An arginine on a loop lies among the residues that form this binding site, alongside a helix bearing two lysines and a leucine. The site belongs to a cyclic nucleotide-binding domain-containing protein from Bacteroidota, and the binder is a nanobody.

Target sequence: METLKQEIKDLSQGNKDQVAEIIHSLKSVRLAKGDFLLKAGQICRQYFFIDSGSIRLYYLKGSNDYTVWIGTAGQIFTDLESYLGQTESRLNFEAIENATVYTISKTNSDKLALKNNAYNTLLRRTVEIAFVNLSRNVISFQSEEASERYKRIEKEKNWIAQYPLKYISSFIGVTQSSLSRLRAKKD

Starting nanobody: QVQLQESGGGLVQPGSSLRLSCAASGFLFEGFAMHWVRQAPGKGPEWVSIIQGLTGITNYATSVKGRFSISRDNPSKTLYLQMNSLRPEDSAVYYCARDSDVDDNSSDHLKHIDYRGQGTQVTVSS

A model of the two together, with the target as the first chain:
């Protein structure tokens, strides 16, 4: 929990007691590879806090599988459209290796936010960071080629070595064959 | 200890409007999402709408979307349902309901209700 605890401290800017209260409100869930935190068609009622392992966020359209994100230790996430609107999720959240995730229900999260201002700051900053990342992705898809997105993943993340090629190709918006050519060209 | 009391129902003609109210007590009202649920004679309960406690974000069943409006006043601990363009198929007992702390991601909204009131009757007939 070291990485997750440090991220909570940084984002919340809370004192020791406020941070401890946030952590005490979380419930641990152990996941085997292939286990789901959320399946498409469900309504998401939690925030998720990754302690260890990797969670793939993806959707299906026809026979295609599209990776939206791969979350790792210290990351905080939910399906915000489903969570806030209480609508059916289009996303799957699947453990792609053994993982430990902490959860808080929507009701308990709302109650905590009313009595712990550091938790409210944590959620606000989590959403602000997610929005900035979304904005950058939209601009990238409108103005950059896939080779630039590939270079950025290679530079800033270790996904190329860790995860199957098919997860990366859908994330950067290319076919698996196109990604193979990008990798071969570099080599 | 949780109390929810609906009011504002009645007999109206098709095309009319009604505003339902629900007085809440015995819990931290603003910390809970709140629902409206309805049940017509001889039918199972039907989820109508939800409103979030903190954000005020709303969602509606397809059958009422565009006609019904859910709102809340947190200082007075009151939930509302504005029903416009009422139809005979809207006739039901309407219940105010509190969203539960269930750790289950079922798409059935009714599984995520822990308390509801006694209900108020709405009858739409020509």
């Amino acid at each position: 929990m070291e990485t997750l605890k440090q991220e909570i401290k940084d984002l919340s800017q809370g004192n020791k007691d406020q941070v401890a209260e946030i952590i005490h409100s979380l419930k641990s869930v152990r996941l085997a590879k292939g286990d789901f935190l959320l399946k498409a068609g469900q309504i998401c009622r939690q925030y998720f806090f990754i302690d260890s392992g990797s969670i793939r966020l993806y959707y299906l359209k026809g026979s295609n599988d599209y990776t939206v994100w791969i979350g790792t230790a210290g990351q905080i996430f939910t399906d915000l459209e489903s969570y806030l609107g209480q609508t059916e999720s289009r996303l799957n959240f699947e453990a792609i290796e053994n993982a430990t995730v902490y959860t808080i229900s929507k009701t308990n999260s709302d109650k905590l936010a009313l009595k712990n201002n550091a938790y409210n700051t944590l959620l606000r900053r989590t959403v602000e960071i997610a929005f900035v990342n979304l904005s950058r992705n939209v601009i990238s898809f409108q103005s950059e080629e896939a080779s630039e997105r590939y270079k950025r993943i290679e530079k800033e993340k270790n996904w190329i070595a860790q995860y199957p090629l098919k997860y990366i190709s859908s994330f950067i918006g290319v076919t698996q064959s196109s990604l193979s050519r990008l990798r071969a060209k570099k080599d | 200890q949780v109390q929810l009391q609906e009011s504002g129902g009645g007999l109206v003609q098709p095309g009319s409007s009604l505003r339902l109210s629900c007085a809440a007590s015995g819990f931290l009202f603003e910390g809970f999402a709140m629902h409206w649920v309805r049940q017509a004679p001889g039918k199972g309960p039907e989820w109508v709408s939800i409103i979030q406690g903190l954000t005020g974000i709303t969602n509606y069943a397809t059958s009422v979307k565009g006609r019904f409006s859910i709102s809340r006043d947190n200082p007075s601990k009151t939930l509302y349902l504005q029903m416009n363009s009422l139809r005979p198929e809207d006739s039901a007992v309407y219940y105010c309901a509190r969203d539960s702390d269930v750790d289950d991601n079922s798409s059935d909204h009714l599984k995520h209700i822990d308390y509801r009131g006694q209900g108020t009757q709405v009858t739409v007939s020509s």

Every structure and change in binding described here is a computed prediction, with no measurement behind it. Numbering runs sequentially along each chain and follows no antibody scheme. Residues belong to the nanobody unless marked as the target's.

In the starting model, CDR1 lies against the helix around target K111 and L114, CDR2 reaches from that helix to target L84 and Q86, and CDR3 covers the loop carrying the arginine, target R45. Each design is made from the current lead, initially this starting nanobody, and compared with it.

## Design 1: Q52L and N105D

Q52 in CDR2 hydrogen-bonds to target K106 and the backbone of target L84. N105 in CDR3 rests against target L38, Q42 and I43, with hydrogen bonds to target Q46 and the loop backbone. What happens when they become leucine and aspartate?

Prediction: The pair greatly underperforms in silico and is dropped. No reliable binding pose emerges. Both substitutions remove side-chain hydrogen-bond donors, which may matter, but their effects cannot be separated.

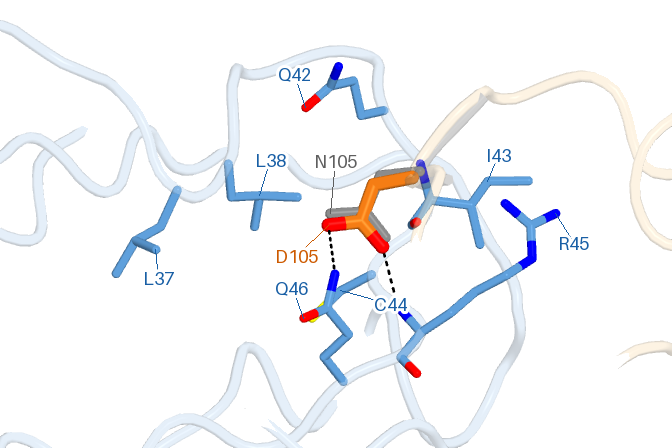
N105D is shown with the old side chain gray, the new one orange and target residues, including I43, R45 and Q46, blue. These views use one predicted model apiece and draw its polar contacts as dashes; a bond that most other predictions lack is treated as absent in the text.

## Design 2: H112D

H112 in CDR3 leans on target R45 and hydrogen-bonds to it. How does an aspartate fare beside this arginine?

Prediction: H112D is predicted to destabilize the complex severely, so histidine stays. The variant cannot be placed with confidence. A complementary charge may be a poor exchange for a ring that offers the arginine a broad surface.

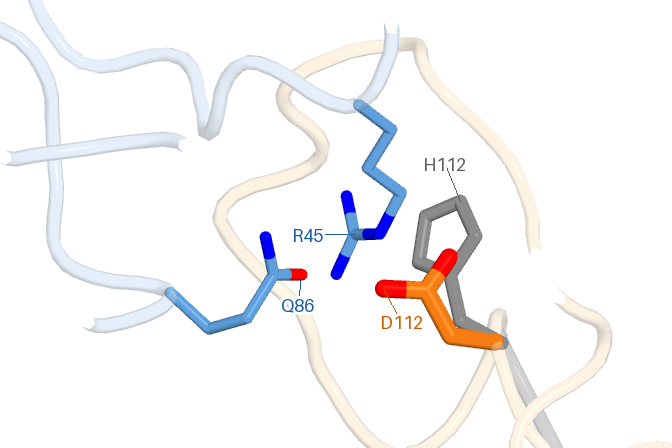
H112D is laid onto the earlier design's pose, beside target R45 and Q86.

## Design 3: G31A and I50Y

G31 in CDR1 only grazes the target helix, while I50 in CDR2 contacts target Q86. What follows from enlarging both, to alanine and tyrosine?

Prediction: This design outperforms the start in silico and becomes the current lead. A31 meets target K111, while Y50 covers target G85 and Q86 and hydrogen-bonds to target K106. D99 gains a salt bridge to that same K106, although Q52 loses both its original hydrogen bonds and S100 loses one to target T107. Fuller packing plausibly outweighs the losses, but neither substitution can take the credit alone.

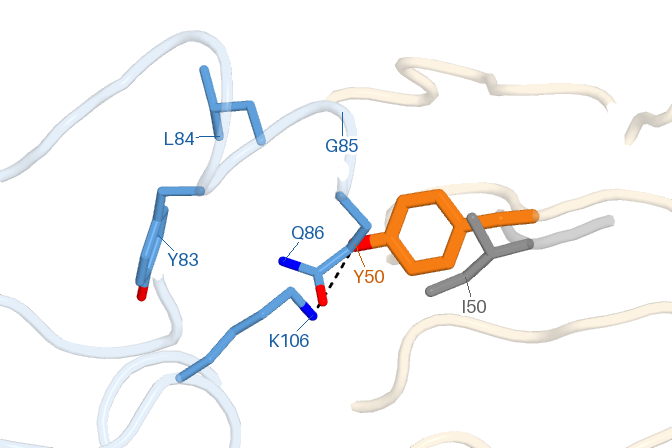
I50Y appears with target G85, Q86 and K106.

## Design 4: D101S

D101 in CDR3 hydrogen-bonds to target S105 and sits against target T107. What does a smaller, neutral serine do here?

Prediction: The design underperforms by a wide margin in silico, and D101 is retained. Without a trustworthy pose, there are no contacts to explain why. Serine may lack the reach or the negative charge suited to this lysine-bearing helix.

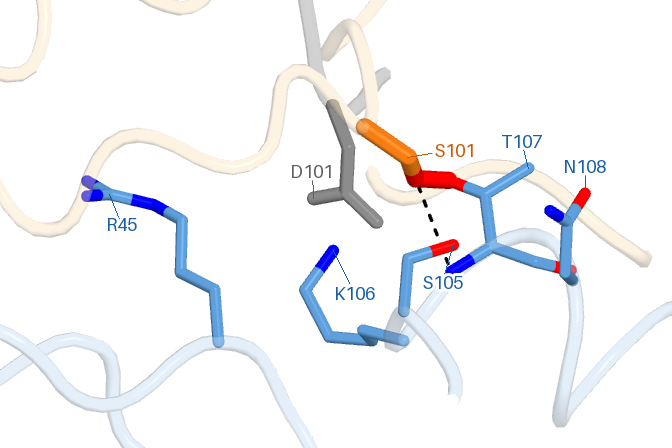
D101S is drawn near target S105, T107 and N108.

## Design 5: N105Y

N105 nestles against target L38, Q42 and I43, hydrogen-bonding to target Q46 and the backbone of target I43 and R45. How does this niche respond to tyrosine?

Prediction: Tyrosine is predicted to destabilize the complex and is not kept. It preserves the hydrogen bonds to target I43 and Q46, but loses the packing against that isoleucine and the bond to the target R45 backbone. Although D103 gains a bond to target Q46, the compact amide seems to fit the loop better.

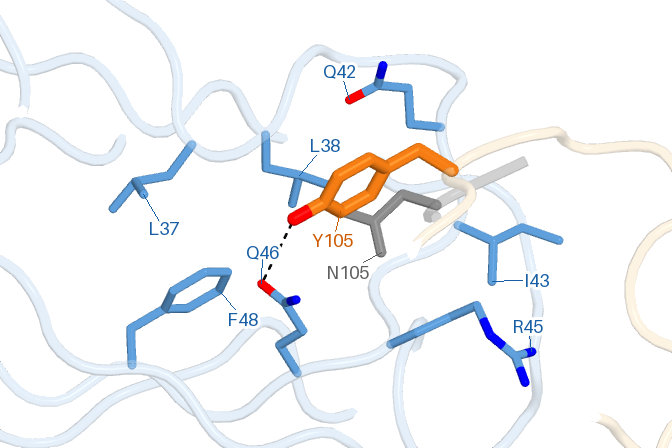
N105Y is shown among target L38, Q42, I43, R45 and Q46.

## Design 6: V102S

V102 in CDR3 has no lasting contact with the target. What comes of replacing it with serine?

Prediction: V102S is predicted to stabilize the complex and joins the current lead. The S102 backbone hydrogen-bonds to target R45, and S100 regains its backbone bond to target T107, while D101 loses its bond to target S105. Because the gains involve the nanobody's backbone, serine probably acts indirectly, letting CDR3 settle differently.

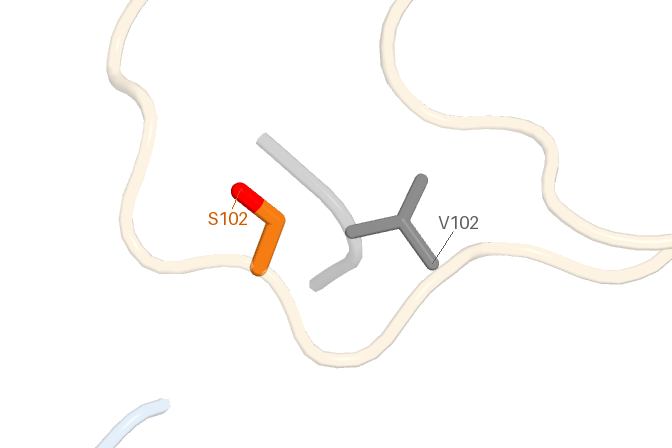
V102S is shown with no target residue near enough to draw.

## Design 7: L54N

L54 in CDR2 rests on target D110 and L114. What is the effect of asparagine, similar in size but polar?

Prediction: In silico, L54N underperforms badly, leaving the current lead unchanged. N54 merely brushes target D110 and no longer meets target L114. Q52 also loses a hydrogen bond it has acquired to target D110, though Y50 gains one to target K106. The likely cost is the loss of hydrophobic contact between the two leucines.

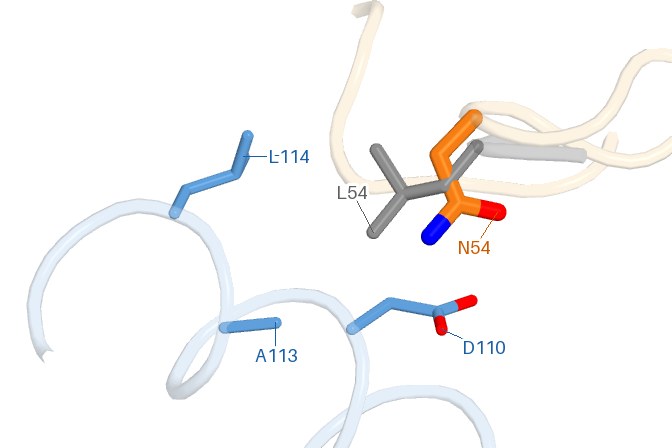
L54N appears beside target D110, A113 and L114.

## Design 8: I57L and D103N

I57 in CDR2 touches target L84. D103 in CDR3 forms a salt bridge with target K27 and uses its backbone to hydrogen-bond to target Q46. Where do leucine at 57 and asparagine at 103 leave the complex?

Prediction: Together they are predicted to destabilize it, and neither is carried forward. L57 still touches target L84. N103 keeps the backbone bond and lies against target Q46, but the salt bridge is gone. That lost charge pair is the natural suspect, although a contribution from I57L cannot be excluded.

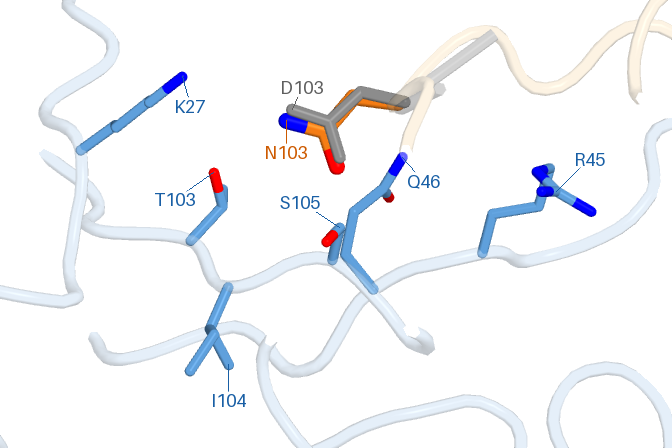
D103N is drawn with target K27, R45 and Q46.

## Design 9: Y50D

Y50 lies across target G85 and Q86, close to target K106. What if an aspartate takes its place?

Prediction: Y50D is predicted to destabilize the complex greatly, so tyrosine remains. D50 holds no steady contact, N59 loses its hydrogen bond to the target Q86 backbone, and D99 loses its salt bridge to target K106. New contacts from Q52 and D101 do not make up the difference. The ring appears to fill space and support its neighbours' interactions.

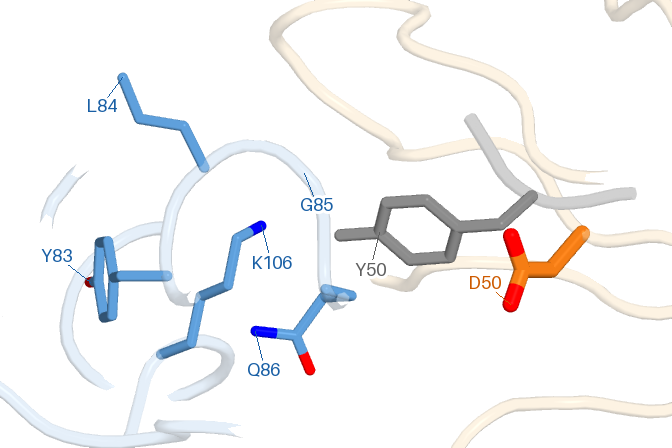
Y50D is shown near target G85, Q86 and K106.

## Design 10: L54F

Return to L54, which contacts target D110 and L114. How does a larger hydrophobic residue, phenylalanine, compare?

Prediction: Phenylalanine underperforms leucine in silico and is set aside. It touches the same target residues, so the contacts alone do not explain the result. Taken with the larger penalty for asparagine, this suggests that hydrophobic character matters most here, and that shape matters too.

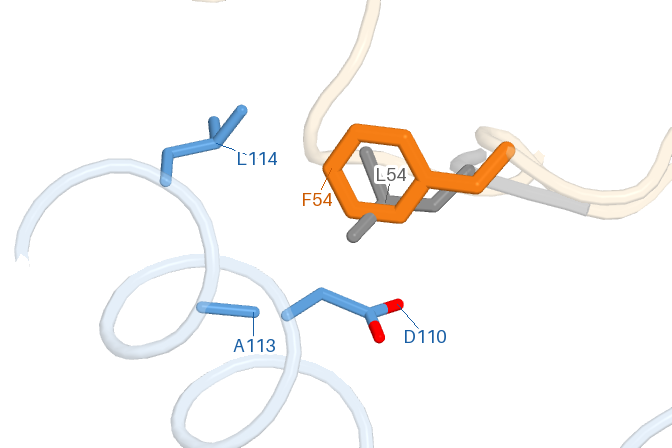
L54F is drawn alongside target D110, A113 and L114.

## Design 11: D99W

D99 in CDR3 forms salt bridges with both target R45 and target K106. What happens with tryptophan in this position?

Prediction: The substitution is predicted to destabilize the complex strongly, and aspartate stays. No dependable pose results. Tryptophan cannot form either salt bridge, and its bulk may also crowd the two basic side chains.

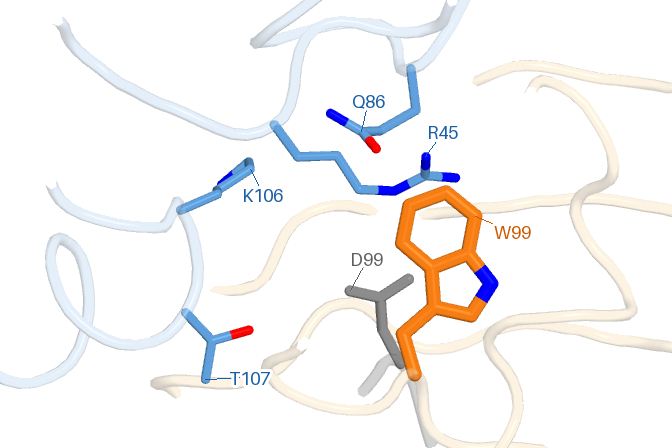
D99W appears with target R45, Q86, K106 and T107.

## Design 12: D101Q

In the current lead, D101 simply rests against target T107. How does the longer, neutral glutamine fare?

Prediction: D101Q underperforms in silico and is not adopted. Yet Q101 keeps that contact, hydrogen-bonds to target K111 and bonds through its backbone to target S105, so the contacts do not account for the decline. Since serine and glutamine both fall short, the negative charge may be useful even without a direct salt bridge.

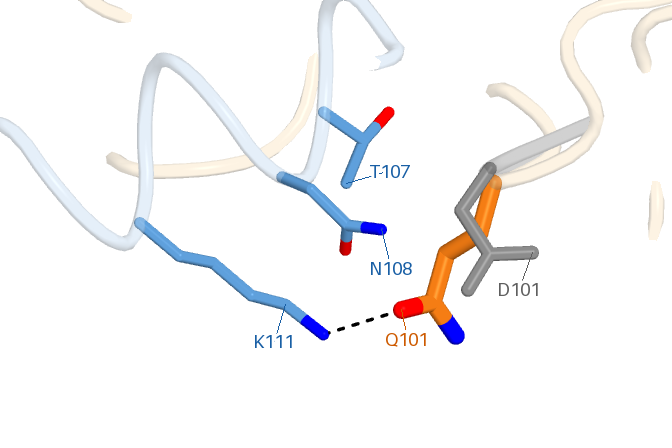
D101Q is shown beside target T107, N108 and K111.

## Design 13: A31Y

A31 sits against target D110 and K111. What does exchanging this alanine for tyrosine do?

Prediction: The design underperforms the current lead heavily in silico, so A31 is kept. Its placement on the target is too uncertain to read contacts from. A reasonable inference is that the space against the helix admits a methyl group but not an aromatic ring.

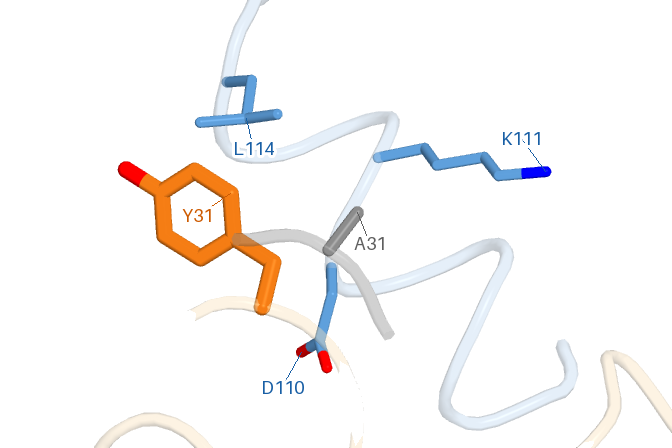
A31Y is drawn near target D110, K111 and L114.

## Design 14: H112F

H112 now lies against target R45 without a hydrogen bond. What changes if its ring becomes that of phenylalanine?

Prediction: H112F is predicted to destabilize the complex, and histidine is again retained. F112 contacts target I43 as well as target R45, but N105 loses its packing and backbone bond with that isoleucine, and S107 leaves target E88. Despite new contacts from Y50, D103 and S106, the rearranged CDR3 seems to fit less well. The penalty is milder than for aspartate, consistent with a preference for a ring.

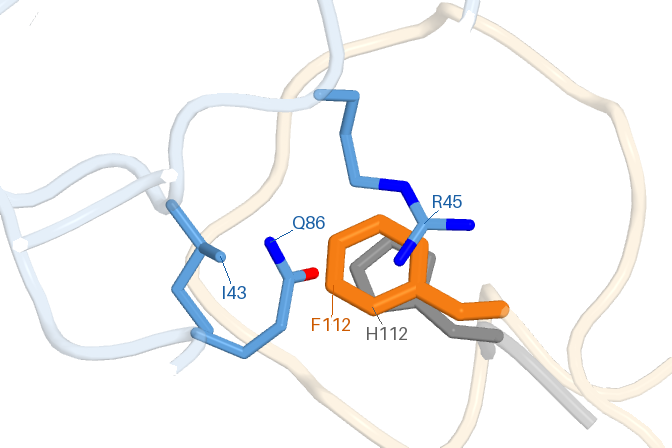
H112F appears with target I43, R45 and Q86.

## Design 15: D104N

D104 in CDR3 makes only glancing contact with target R45. What follows when its acid becomes an amide?

Prediction: D104N is predicted to destabilize the complex sharply and is discarded. No convincing pose is found, and the original light contact does not explain so large an effect. The charge may complement nearby target R45 and K106, or help hold CDR3 in shape.

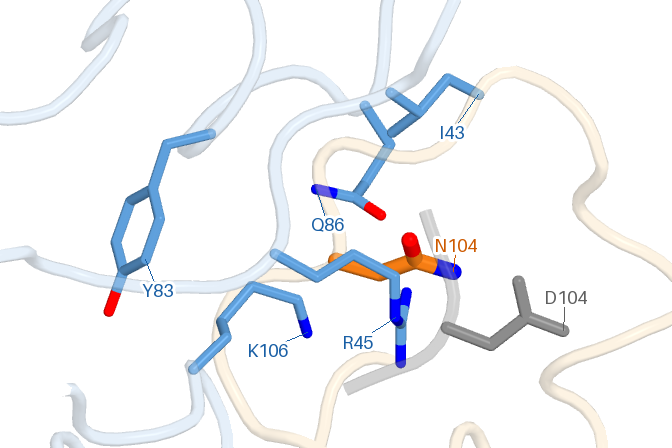
D104N is laid onto the earlier design's pose, near target R45, Q86 and K106.

## Design 16: S102R

S102 hydrogen-bonds to target R45 through its backbone. How does the design respond to arginine here?

Prediction: Arginine underperforms in silico, so serine stays. The backbone bond survives, leaving no lost contact to blame. As serine also ranks above valine, a small polar residue may suit the loop, and added positive charge may be unwelcome near this basic surface.

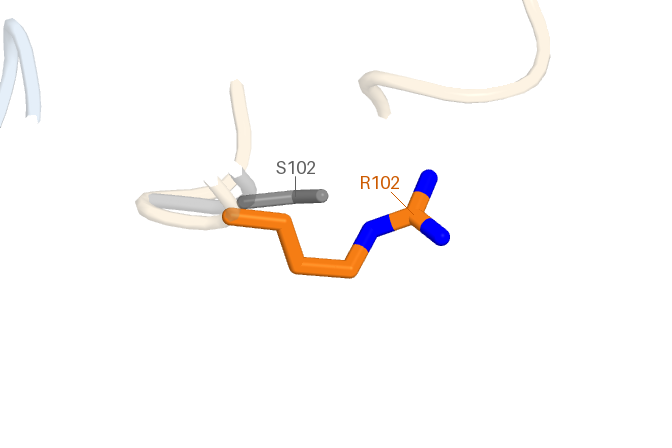
S102R is shown without target residues, as none lies close enough.

## Design 17: F32Y

F32 in CDR1 lies against target T107 and K111. What does adding a hydroxyl to its ring do?

Prediction: F32Y is predicted to stabilize the complex and enters the current lead. Y32 keeps both contacts and adds a hydrogen bond to target K111. The benefit probably comes from gaining a polar interaction while preserving the ring's fit.

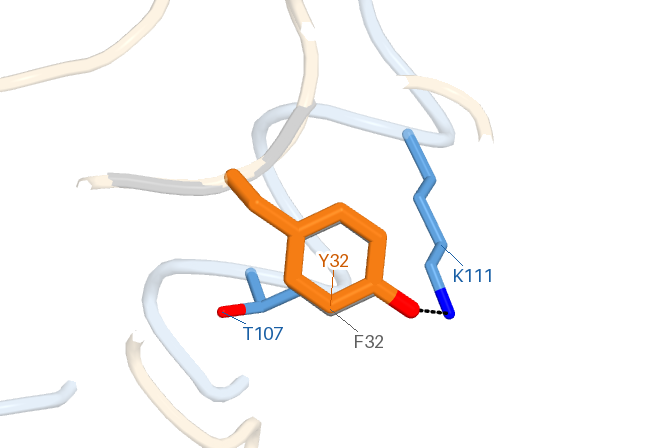
F32Y is drawn with target T107 and K111.

## The resulting nanobody

Design 17 is the best overall. It carries G31A, F32Y, I50Y and V102S, and it far outperforms the starting nanobody in silico, with a confidently modelled interface.

Final sequence: QVQLQESGGGLVQPGSSLRLSCAASGFLFEAYAMHWVRQAPGKGPEWVSYIQGLTGITNYATSVKGRFSISRDNPSKTLYLQMNSLRPEDSAVYYCARDSDSDDNSSDHLKHIDYRGQGTQVTVSS

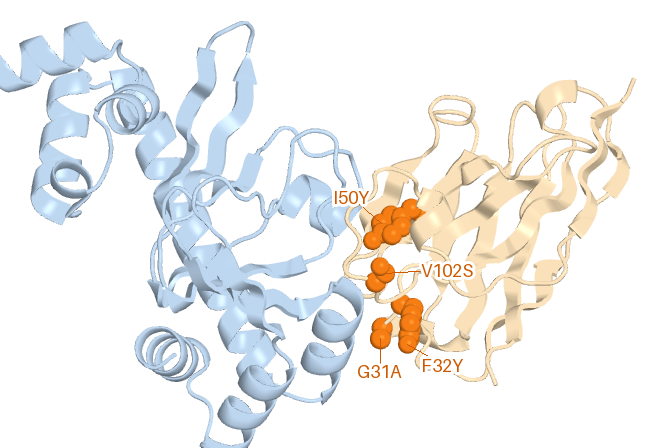
The whole final complex is shown with the target pale blue, the nanobody pale orange and side chains that differ from the start as orange spheres.

## What does this target want from a binder?

The predictions favor an acidic CDR3 facing the target's basic residues. D99 bridges target R45 and K106, D103 pairs with target K27, and aspartate is also preferred at 101 and 104 despite modest direct contact. Along the target loop, they favor the compact amide of N105, histidine at 112 against target R45, and a small serine at 102.

In CDR1 and CDR2, the predictions favor closely sized packing: alanine at 31 and leucine at 54 against the helix, tyrosine at 32 to hydrogen-bond with target K111, and tyrosine at 50 over target G85 and Q86, whose backbone N59 also engages.

They disfavor neutralizing the CDR3 aspartates, putting short polar residues at 50, 54 or 112, and placing bulkier side chains at 31, 54, 102 or 105. Additional contacts alone do not ensure better predicted binding, as glutamine at 101 and phenylalanine at 112 both illustrate.